Fitting a helical minibinder to the strands of ribosomal protein eL33

A binder for this site had two kinds of chemistry to satisfy. The target, large ribosomal subunit protein eL33 from Thermoprotei, presented β-strands on which nonpolar isoleucine, valine and leucine lay among positively charged arginine and lysine. Covering the first kind called for a close nonpolar fit, without leaving the charges buried and unpaired. All structures and binding effects described here were model predictions, and experiments might show something different.

The target sequence: MSEQQTKHIRGVIMGYRRGSNTQYNNQVLVKVFIEPKLVGTLVGAKVIASDRYGNVYRGKIIRIHSFNKSIAVVVFKPNIPGQMIGQLVTIIPRR

The starting minibinder, 94 residues long: SLSDEEIEGIARELLANPNLERIRAAARLAGGIKDKERKLRTGGAILVALARLGSGDPKVPDLMIDTVYLIAEPDDDIDEVVDRMVEYAQEANQ

Backbone model:
Amino acid sequence: MSEQQTKHIRGVIMGYRRGSNTQYNNQVLVKVFIEPKLVGTLVGAKVIASDRYGNVYRGKIIRIHSFNKSIAVVVFKPNIPGQMIGQLVTIIPRR
Amino acid sequence: SLSDEEIEGIARELLANPNLERIRAAARLAGGIKDKERKLRTGGAILVALARLGSGDPKVPDLMIDTVYLIAEPDDDIDEVVDRMVEYAQEANQ
């Protein structure tokens, strides 16, 4: 294998981002399975979520919610349904 | 060597009865498609097959990443490849 291996990065949907009295339905907290020191490199990365019916959703990491816990804020278009909390998502690293 | 039409046909057959090995084979074949729109469309079909296989297996997101990079040509913007593949996936799943 050459030095061109693709890095596999997974995440899990933790829930919707919430303010003090507001839920932001288009903003989702995603736990990213990567070393905390590297999570900042993923800002701007594309995210793919999907369900068992073949529906595919695209998102983008807009910022890091917690560097220590490797939690990113992801905006999805279209909004993901609430039953997707706990589902794995795909994080597409930039090259 | 196989034409783009022949590659798409074989990929479609592999995706009709999908498992991880058949989808991986379809992704590797799709990397050889020369016409960019056919390549992206086949990439979209692979995303749908992976979605239906289920999100509980971590090999599913791994293969989605691999597929994006097999479809992407060296100078492509990865963000645009993802967007185009997802658009084709949404069309295919209607």
């Amino acid at each position: 294998m050459s030095e061109q291996q693709t890095k596999h990065i997974r995440g899990v949907i933790m829930g919707y981002r919430r303010g003090s009295n507001t839920q932001y339905n288009n903003q989702v907290l995603v736990k990213v399975f990567i070393e905390p020191k590297l999570v900042g490199t993923l800002v701007g990365a594309k995210v793919i979520a999907s369900d068992r019916y073949g529906n595919v959703y695209r998102g983008k990491i807009i910022r890091i919610h917690s560097f220590n816990k490797s939690i990113a804020v992801v905006v999805f278009k279209p909004n993901i349904p609430g039953q997707m909390i706990g589902q794995l998502v795909t994080i597409i690293p930039r090259r | 060597s196989l034409s783009d039409e022949e590659i798409e046909g074989i990929a479609r057959e592999l995706l009709a009865n999908p498992n991880l090995e058949r989808i991986r084979a379809a992704a590797r074949l799709a990397g050889g498609i020369k016409d960019k729109e056919r390549k992206l469309r086949t990439g979209g079909a692979i995303l749908v097959a992976l979605a239906r296989l289920g999100s509980g297996d971590p090999k599913v997101p791994d293969l989605m990443i691999d597929t994006v990079y097999l479809i992407a040509e060296p100078d492509d913007d990865i963000d645009e490849v993802v967007d185009r593949m997802v658009e084709y996936a949404q069309e295919a799943n209607q």

The binder met the target mainly through helices 4 and 5. Its Ile65, Val68 and Val82 gathered around target Ile92, while its Asp62, Asp79, Asp83 and Glu87 formed salt bridges. Each mutant was made from, and compared with, the baseline, meaning the best design up to that point. Swaps always name binder residues.

Mutant 1. Ser55Ile, Tyr69Glu and Gln90Met left the predicted hold on the target far looser than the baseline's. Tyr69, on helix 4, had rested against target Thr6 and Arg95 and hydrogen-bonded to the backbone of Pro93 and Arg95, whereas glutamate found no lasting partner. Loop residue 55 and helix 5 residue 90 traded hydrogen bonds, to target Gln87 and the Val56 backbone respectively, for nonpolar contacts. Any of these losses could have contributed.

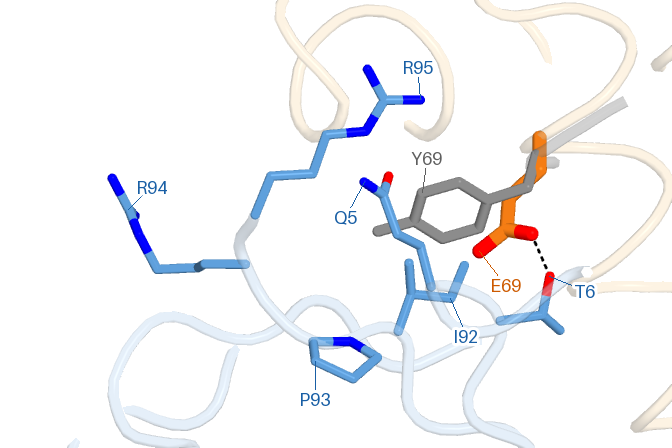
Tyr69Glu beside target Thr6, Pro93 and Arg95, with the old side chain gray, the new one orange and target residues blue. Only one of the repeated predictions is pictured each time, with dashes for its possible hydrogen bonds; some don't hold up in repeat predictions, and the text doesn't count them.

Mutant 2. The variant carrying Pro58Gln, Asp66Leu and Val86Tyr was predicted to bind far less avidly than the baseline. It could not be placed reliably on the target, so only the old contacts offered clues. On helix 4, Pro58 had lain against target Arg10, and Asp66 had made a hydrogen bond to target His8 that a leucine side chain cannot make. On helix 5, Val86 had sat against target Val56 and Arg58, where tyrosine may have been too large.

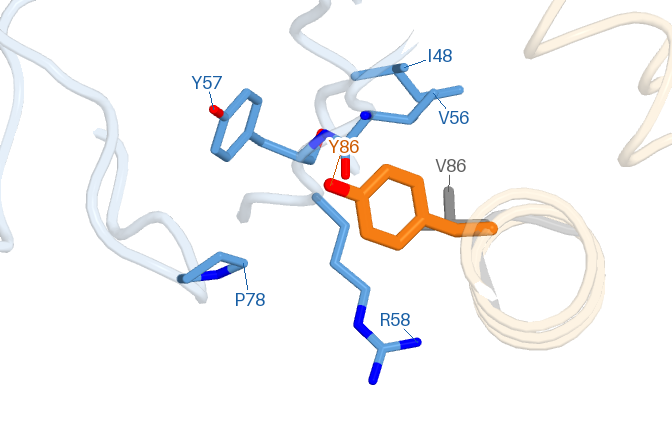
Val86Tyr, laid onto the earlier design's pose, with target Ile48, Val56 and Arg58.

Mutant 3. The short version for Gly56Gln: worse predicted binding. This loop glycine had only grazed target Leu88, and glutamine did little more than brush Gly86, Gln87 and Leu88. Meanwhile, binder Ile65 and Tyr69 lost touch with target Thr6. Glycine permits backbone angles that other residues resist, so the swap may have strained the loop leading into helix 4.

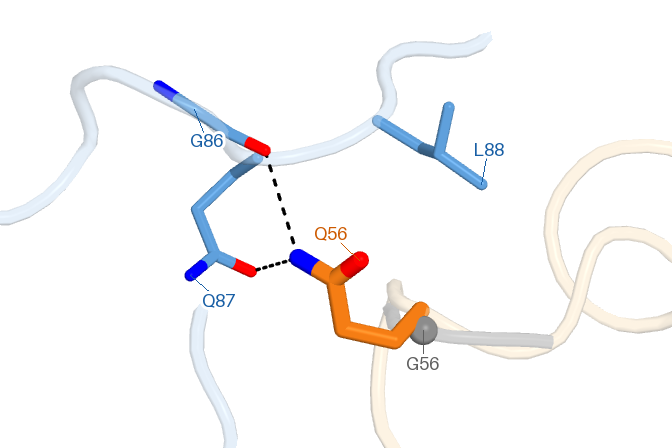
Gly56Gln near target Gly86, Gln87 and Leu88.

Mutant 4. With Pro61Ile, predicted binding weakened. The helix 4 proline had contacted target Arg10 and Thr90, while isoleucine lay against Leu88 and Thr90 and made a backbone hydrogen bond to Thr90. In exchange, binder Ser55 lost its bond to target Gln87, and Pro58 its backbone bond to target Arg10. In this setting the rearrangement apparently cost more than it returned.

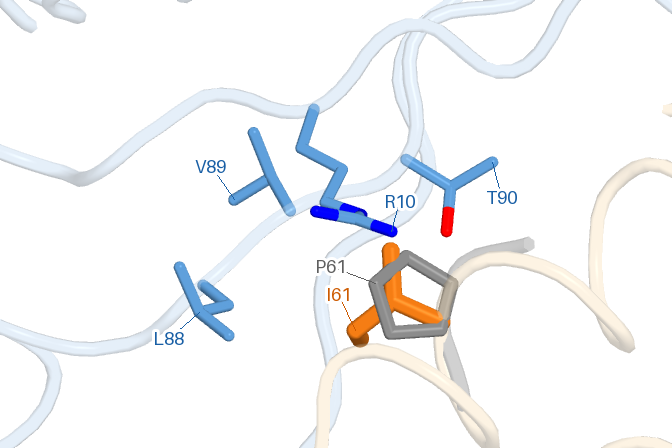
Pro61Ile with target Arg10, Leu88 and Thr90.

Mutant 5. Pro61Val left the modelled grip looser than the baseline's. Valine made the same contacts with target Leu88 and Thr90 as isoleucine had, and the bond from binder Pro58 to target Arg10 again disappeared. Since the smaller branched residue also fell short, isoleucine's extra bulk was probably not the whole explanation.

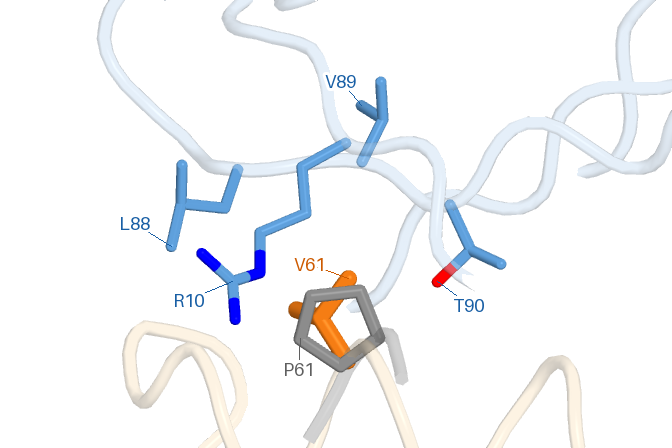
Pro61Val with target Arg10, Leu88 and Thr90.

Mutant 6. The Ser55Arg, Asp62Leu and Asp76Glu variant was expected to bind less avidly than the baseline. Asp62, on helix 4, had hydrogen-bonded to target His8 and paired with Arg10, but leucine could do neither and made no persistent contact. Arg55 lost the serine's bond to target Gln87, while loop residue 76 kept its backbone bond to target Arg95. The missing salt bridge was a plausible cause, though it was not tested alone.

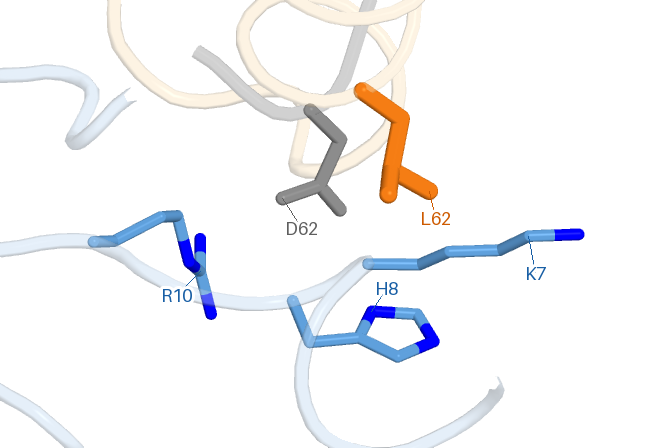
Asp62Leu near target Lys7, His8 and Arg10.

Mutant 7. For Glu73Leu, Val82Tyr and Asn93Asp, the prediction was much worse binding. No dependable complex emerged. Val82, on helix 5, had nestled among target Lys46, Ile48 and Ile92, a space that tyrosine might have overfilled. Further along that helix, Asn93 had hydrogen-bonded to target Asn55 and the backbone of Tyr53 and Gly54, and aspartate lacks its donor group. Loop residue Glu73 had bonded to target Arg95 through its backbone.

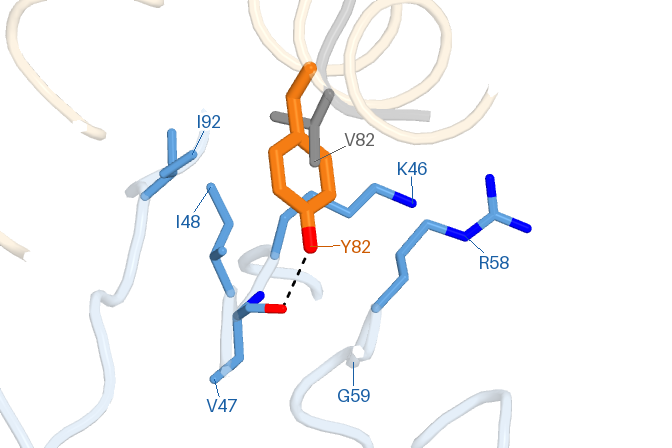
Val82Tyr among target Lys46, Ile48 and Ile92.

Mutant 8. With Asp62Asn, Ala72Gln and Ile78Trp, computed binding weakened sharply. On helix 5, tryptophan spread over target Lys46, Ile92, Pro93 and Arg94, where isoleucine had touched only Arg95. Loop residue 72 stayed marginal. Neutral Asn62 remained against target His8 but lost the salt bridge to Arg10, and binder Pro58 also left that arginine. A broader contact surface at one position was evidently no guarantee of a better design.

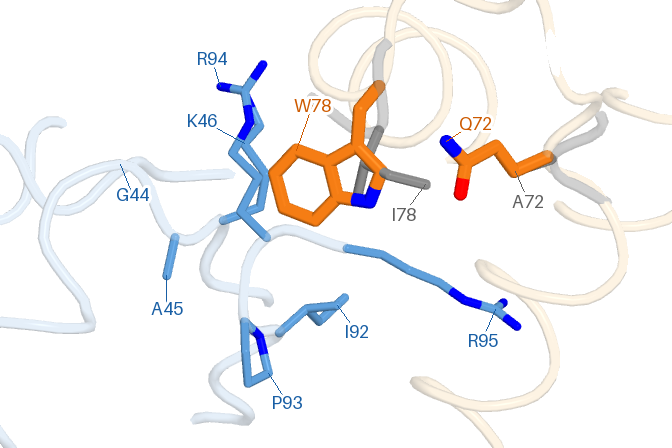
Ile78Trp and Ala72Gln, with the old binder laid onto the new pose, near target Lys46, Ile92, Arg94 and Arg95.

Mutant 9. Ala72Val left the predicted hold much looser. The loop alanine had only skimmed target Arg95, and valine had no stable contact, so local contacts did not explain so large a drop. Binder Ile65 slipped away from target Thr6 and Ile9, hinting that a larger residue just after helix 4 had altered how the helix sat.

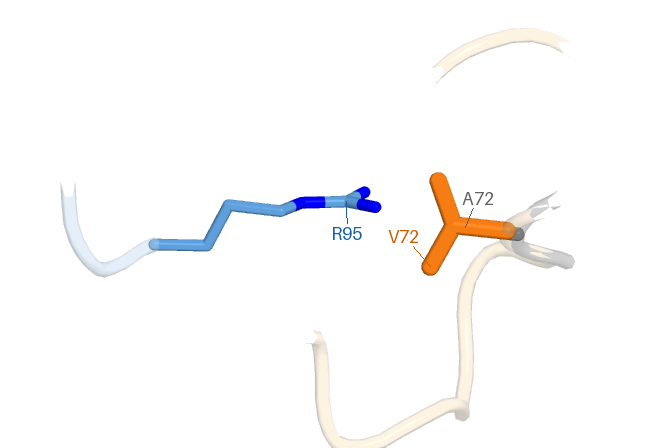
Ala72Val near target Arg95.

Mutant 10. The Ile65Phe variant was predicted to bind more avidly than the baseline. Like isoleucine, the ring lay against target Thr6, His8, Thr90, Ile91 and Ile92, but it gave up Ile9 and reached Pro93. A broad, flat side chain probably covered this stretch of strand and loop better. Binder Pro61 moved from target Arg10 to Leu88 and gained a backbone bond to Thr90, while Pro58 lost its bond to Arg10. Similar shifts had accompanied the swaps at position 61, so they were not harmful in every setting. Phe65 was carried forward into the new baseline.

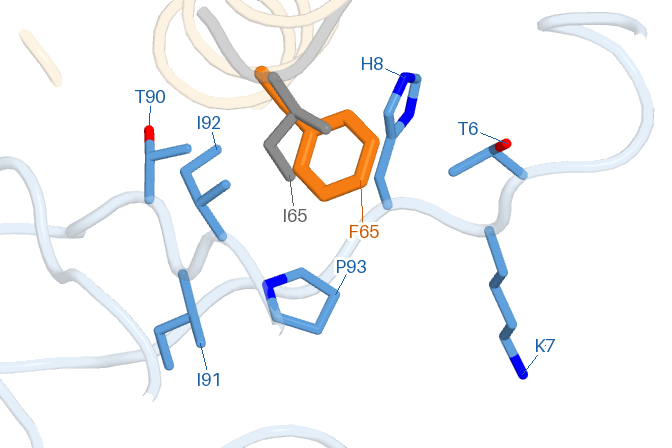
Ile65Phe against target Thr6, His8, Thr90, Ile92 and Pro93.

Mutant 11. In short, Glu73Asp made no difference to computed binding. Both residues bonded to target Arg95 through the loop backbone, which would explain why shortening the side chain mattered little. The baseline kept Glu73.

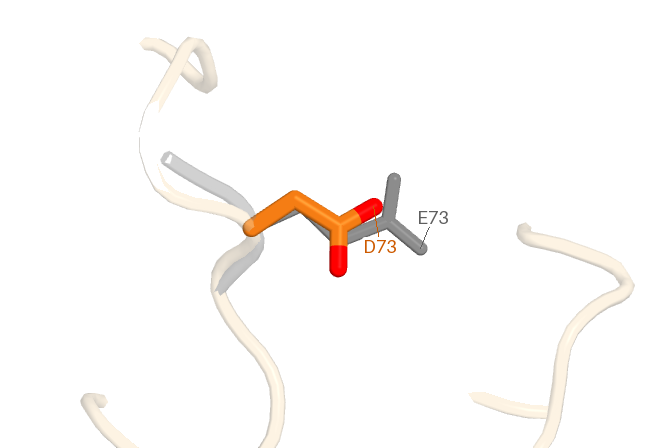
Glu73Asp, with no target residue close enough to be drawn.

Mutant 12. With Glu87Asp, predicted binding held steady. The shorter acid on helix 5 no longer leaned against target Arg58 but preserved the salt bridge. Hydrogen bonds from binder Tyr69 to target Pro93 and from the Asp83 backbone to Arg58 dropped out at no apparent cost. The swap was not adopted at this step.

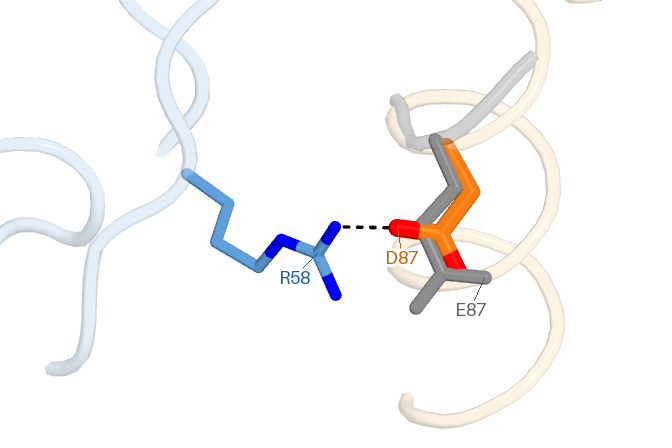
Glu87Asp beside target Arg58.

Mutant 13. Asp79Ala left the computed hold far looser than the baseline's. Asp79, on helix 5, had lain against target Lys46, and in the starting design it had also paired with Arg94. The mutant settled into a different pose, with alanine only glancing off target His8 and Phe33. An acid facing this basic patch may have helped to orient the whole binder.

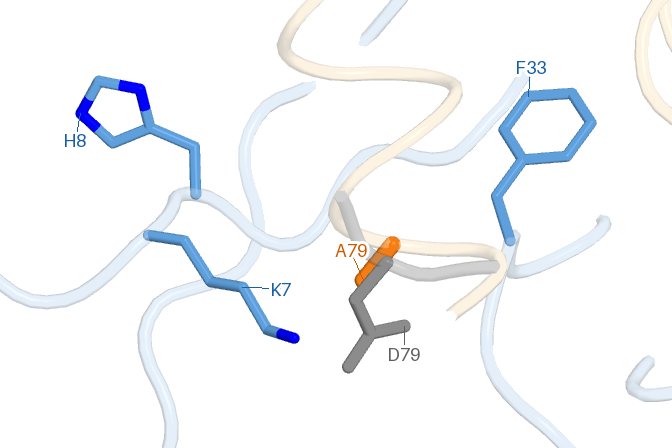
Asp79Ala, with the old binder laid onto the new pose, near target Lys7, His8 and Phe33.

Mutant 14. The Asp76Met variant was expected to bind about as well as the baseline. Loop residues 76 and 73 both lost their backbone bonds to target Arg95, while binder Ile78 gained contact with target Ile92. Either these changes offset each other, or bonds to the target's last residue were worth little. Asp76 stayed.

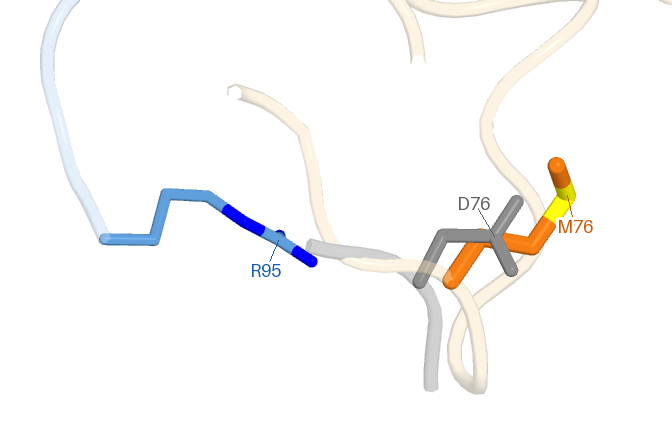
Asp76Met near target Arg95.

Mutant 15. The short version for Leu70Glu: no predicted change. Although position 70 lay on helix 4, neither residue engaged the target consistently. An added negative charge without a partner seemed to offer nothing, and leucine was retained.

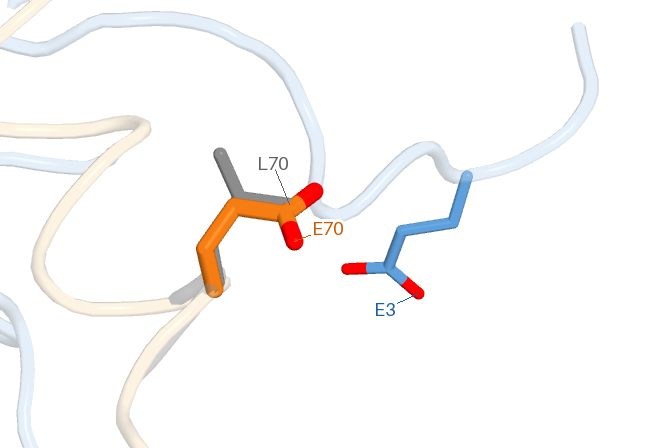
Leu70Glu with target Glu3.

Mutant 16. With Glu87Val, modelled binding stayed level, and the baseline was unchanged. Valine gave up the salt bridge and scarcely reached target Arg58. Together with mutant 12, this suggested that the bridge was dispensable, perhaps because binder Asp83 already paired with the same arginine.

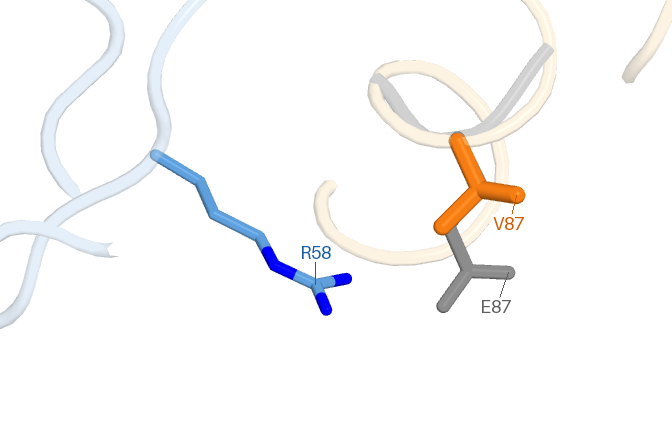
Glu87Val beside target Arg58.

Mutant 17. Gly31Lys, Pro61Val and Glu87Asp left the predicted hold tighter than the baseline's. Residue 31, on helix 2, had no regular target contact before or after, although lysine generally suits a helix better than glycine. Val61 kept the proline's contacts with target Leu88 and Thr90, and Asp87 kept the bridge to Arg58. Binder Ser55 gained contacts with target Ser50 and Asp51 and a bond to the Arg52 backbone, while Pro58 left Arg10. Pro61Val alone had been unfavorable before Phe65 arrived, and Glu87Asp alone had been neutral, so no single swap could be credited. All three were carried forward.

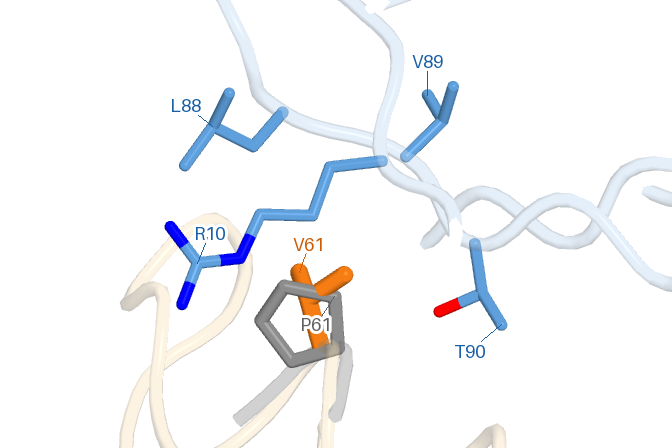
Pro61Val in the triple mutant, with target Arg10, Leu88 and Thr90.

The best design overall combined Gly31Lys, Pro61Val, Ile65Phe and Glu87Asp. It was predicted to bind far better than the start, with a confidently modelled interface.

Its sequence: SLSDEEIEGIARELLANPNLERIRAAARLAKGIKDKERKLRTGGAILVALARLGSGDPKVVDLMFDTVYLIAEPDDDIDEVVDRMVDYAQEANQ

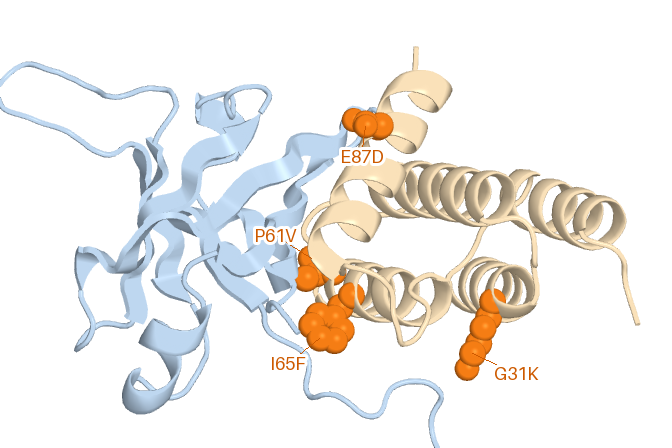
The final complex, with the target pale blue, the binder pale orange and the side chains that differ from the start as orange spheres.

The predictions favored a nonpolar center flanked by well-placed acids. The clearest single-swap evidence was for phenylalanine at binder position 65, spanning target His8 and Thr90 through Pro93, and for keeping Asp79 opposite target Lys46 and Arg94. The best design also retained compact valines at 68, 82 and 86 over target Ile92, Ile48 and Val56, with Asp62 facing His8 and Arg10, and Asp83 facing Lys46 and Arg58. Binder Asp66, Tyr69, Gln90 and Asn93 supplied hydrogen bonds around that center. Support for these retained residues was weaker, since they were changed only in combination or not at all.

Binder positions 70, 73, 76 and 87 tolerated the single swaps tried, while valine at 61 appeared in a better design only alongside other changes. The predictions argued against enlarging loop residues Gly56 and Ala72 or trimming Asp79 to alanine. More tentatively, they disfavored removing the charge at 62, replacing the interface's hydrogen-bonding side chains with nonpolar ones, and putting large aromatics at 78, 82 or 86.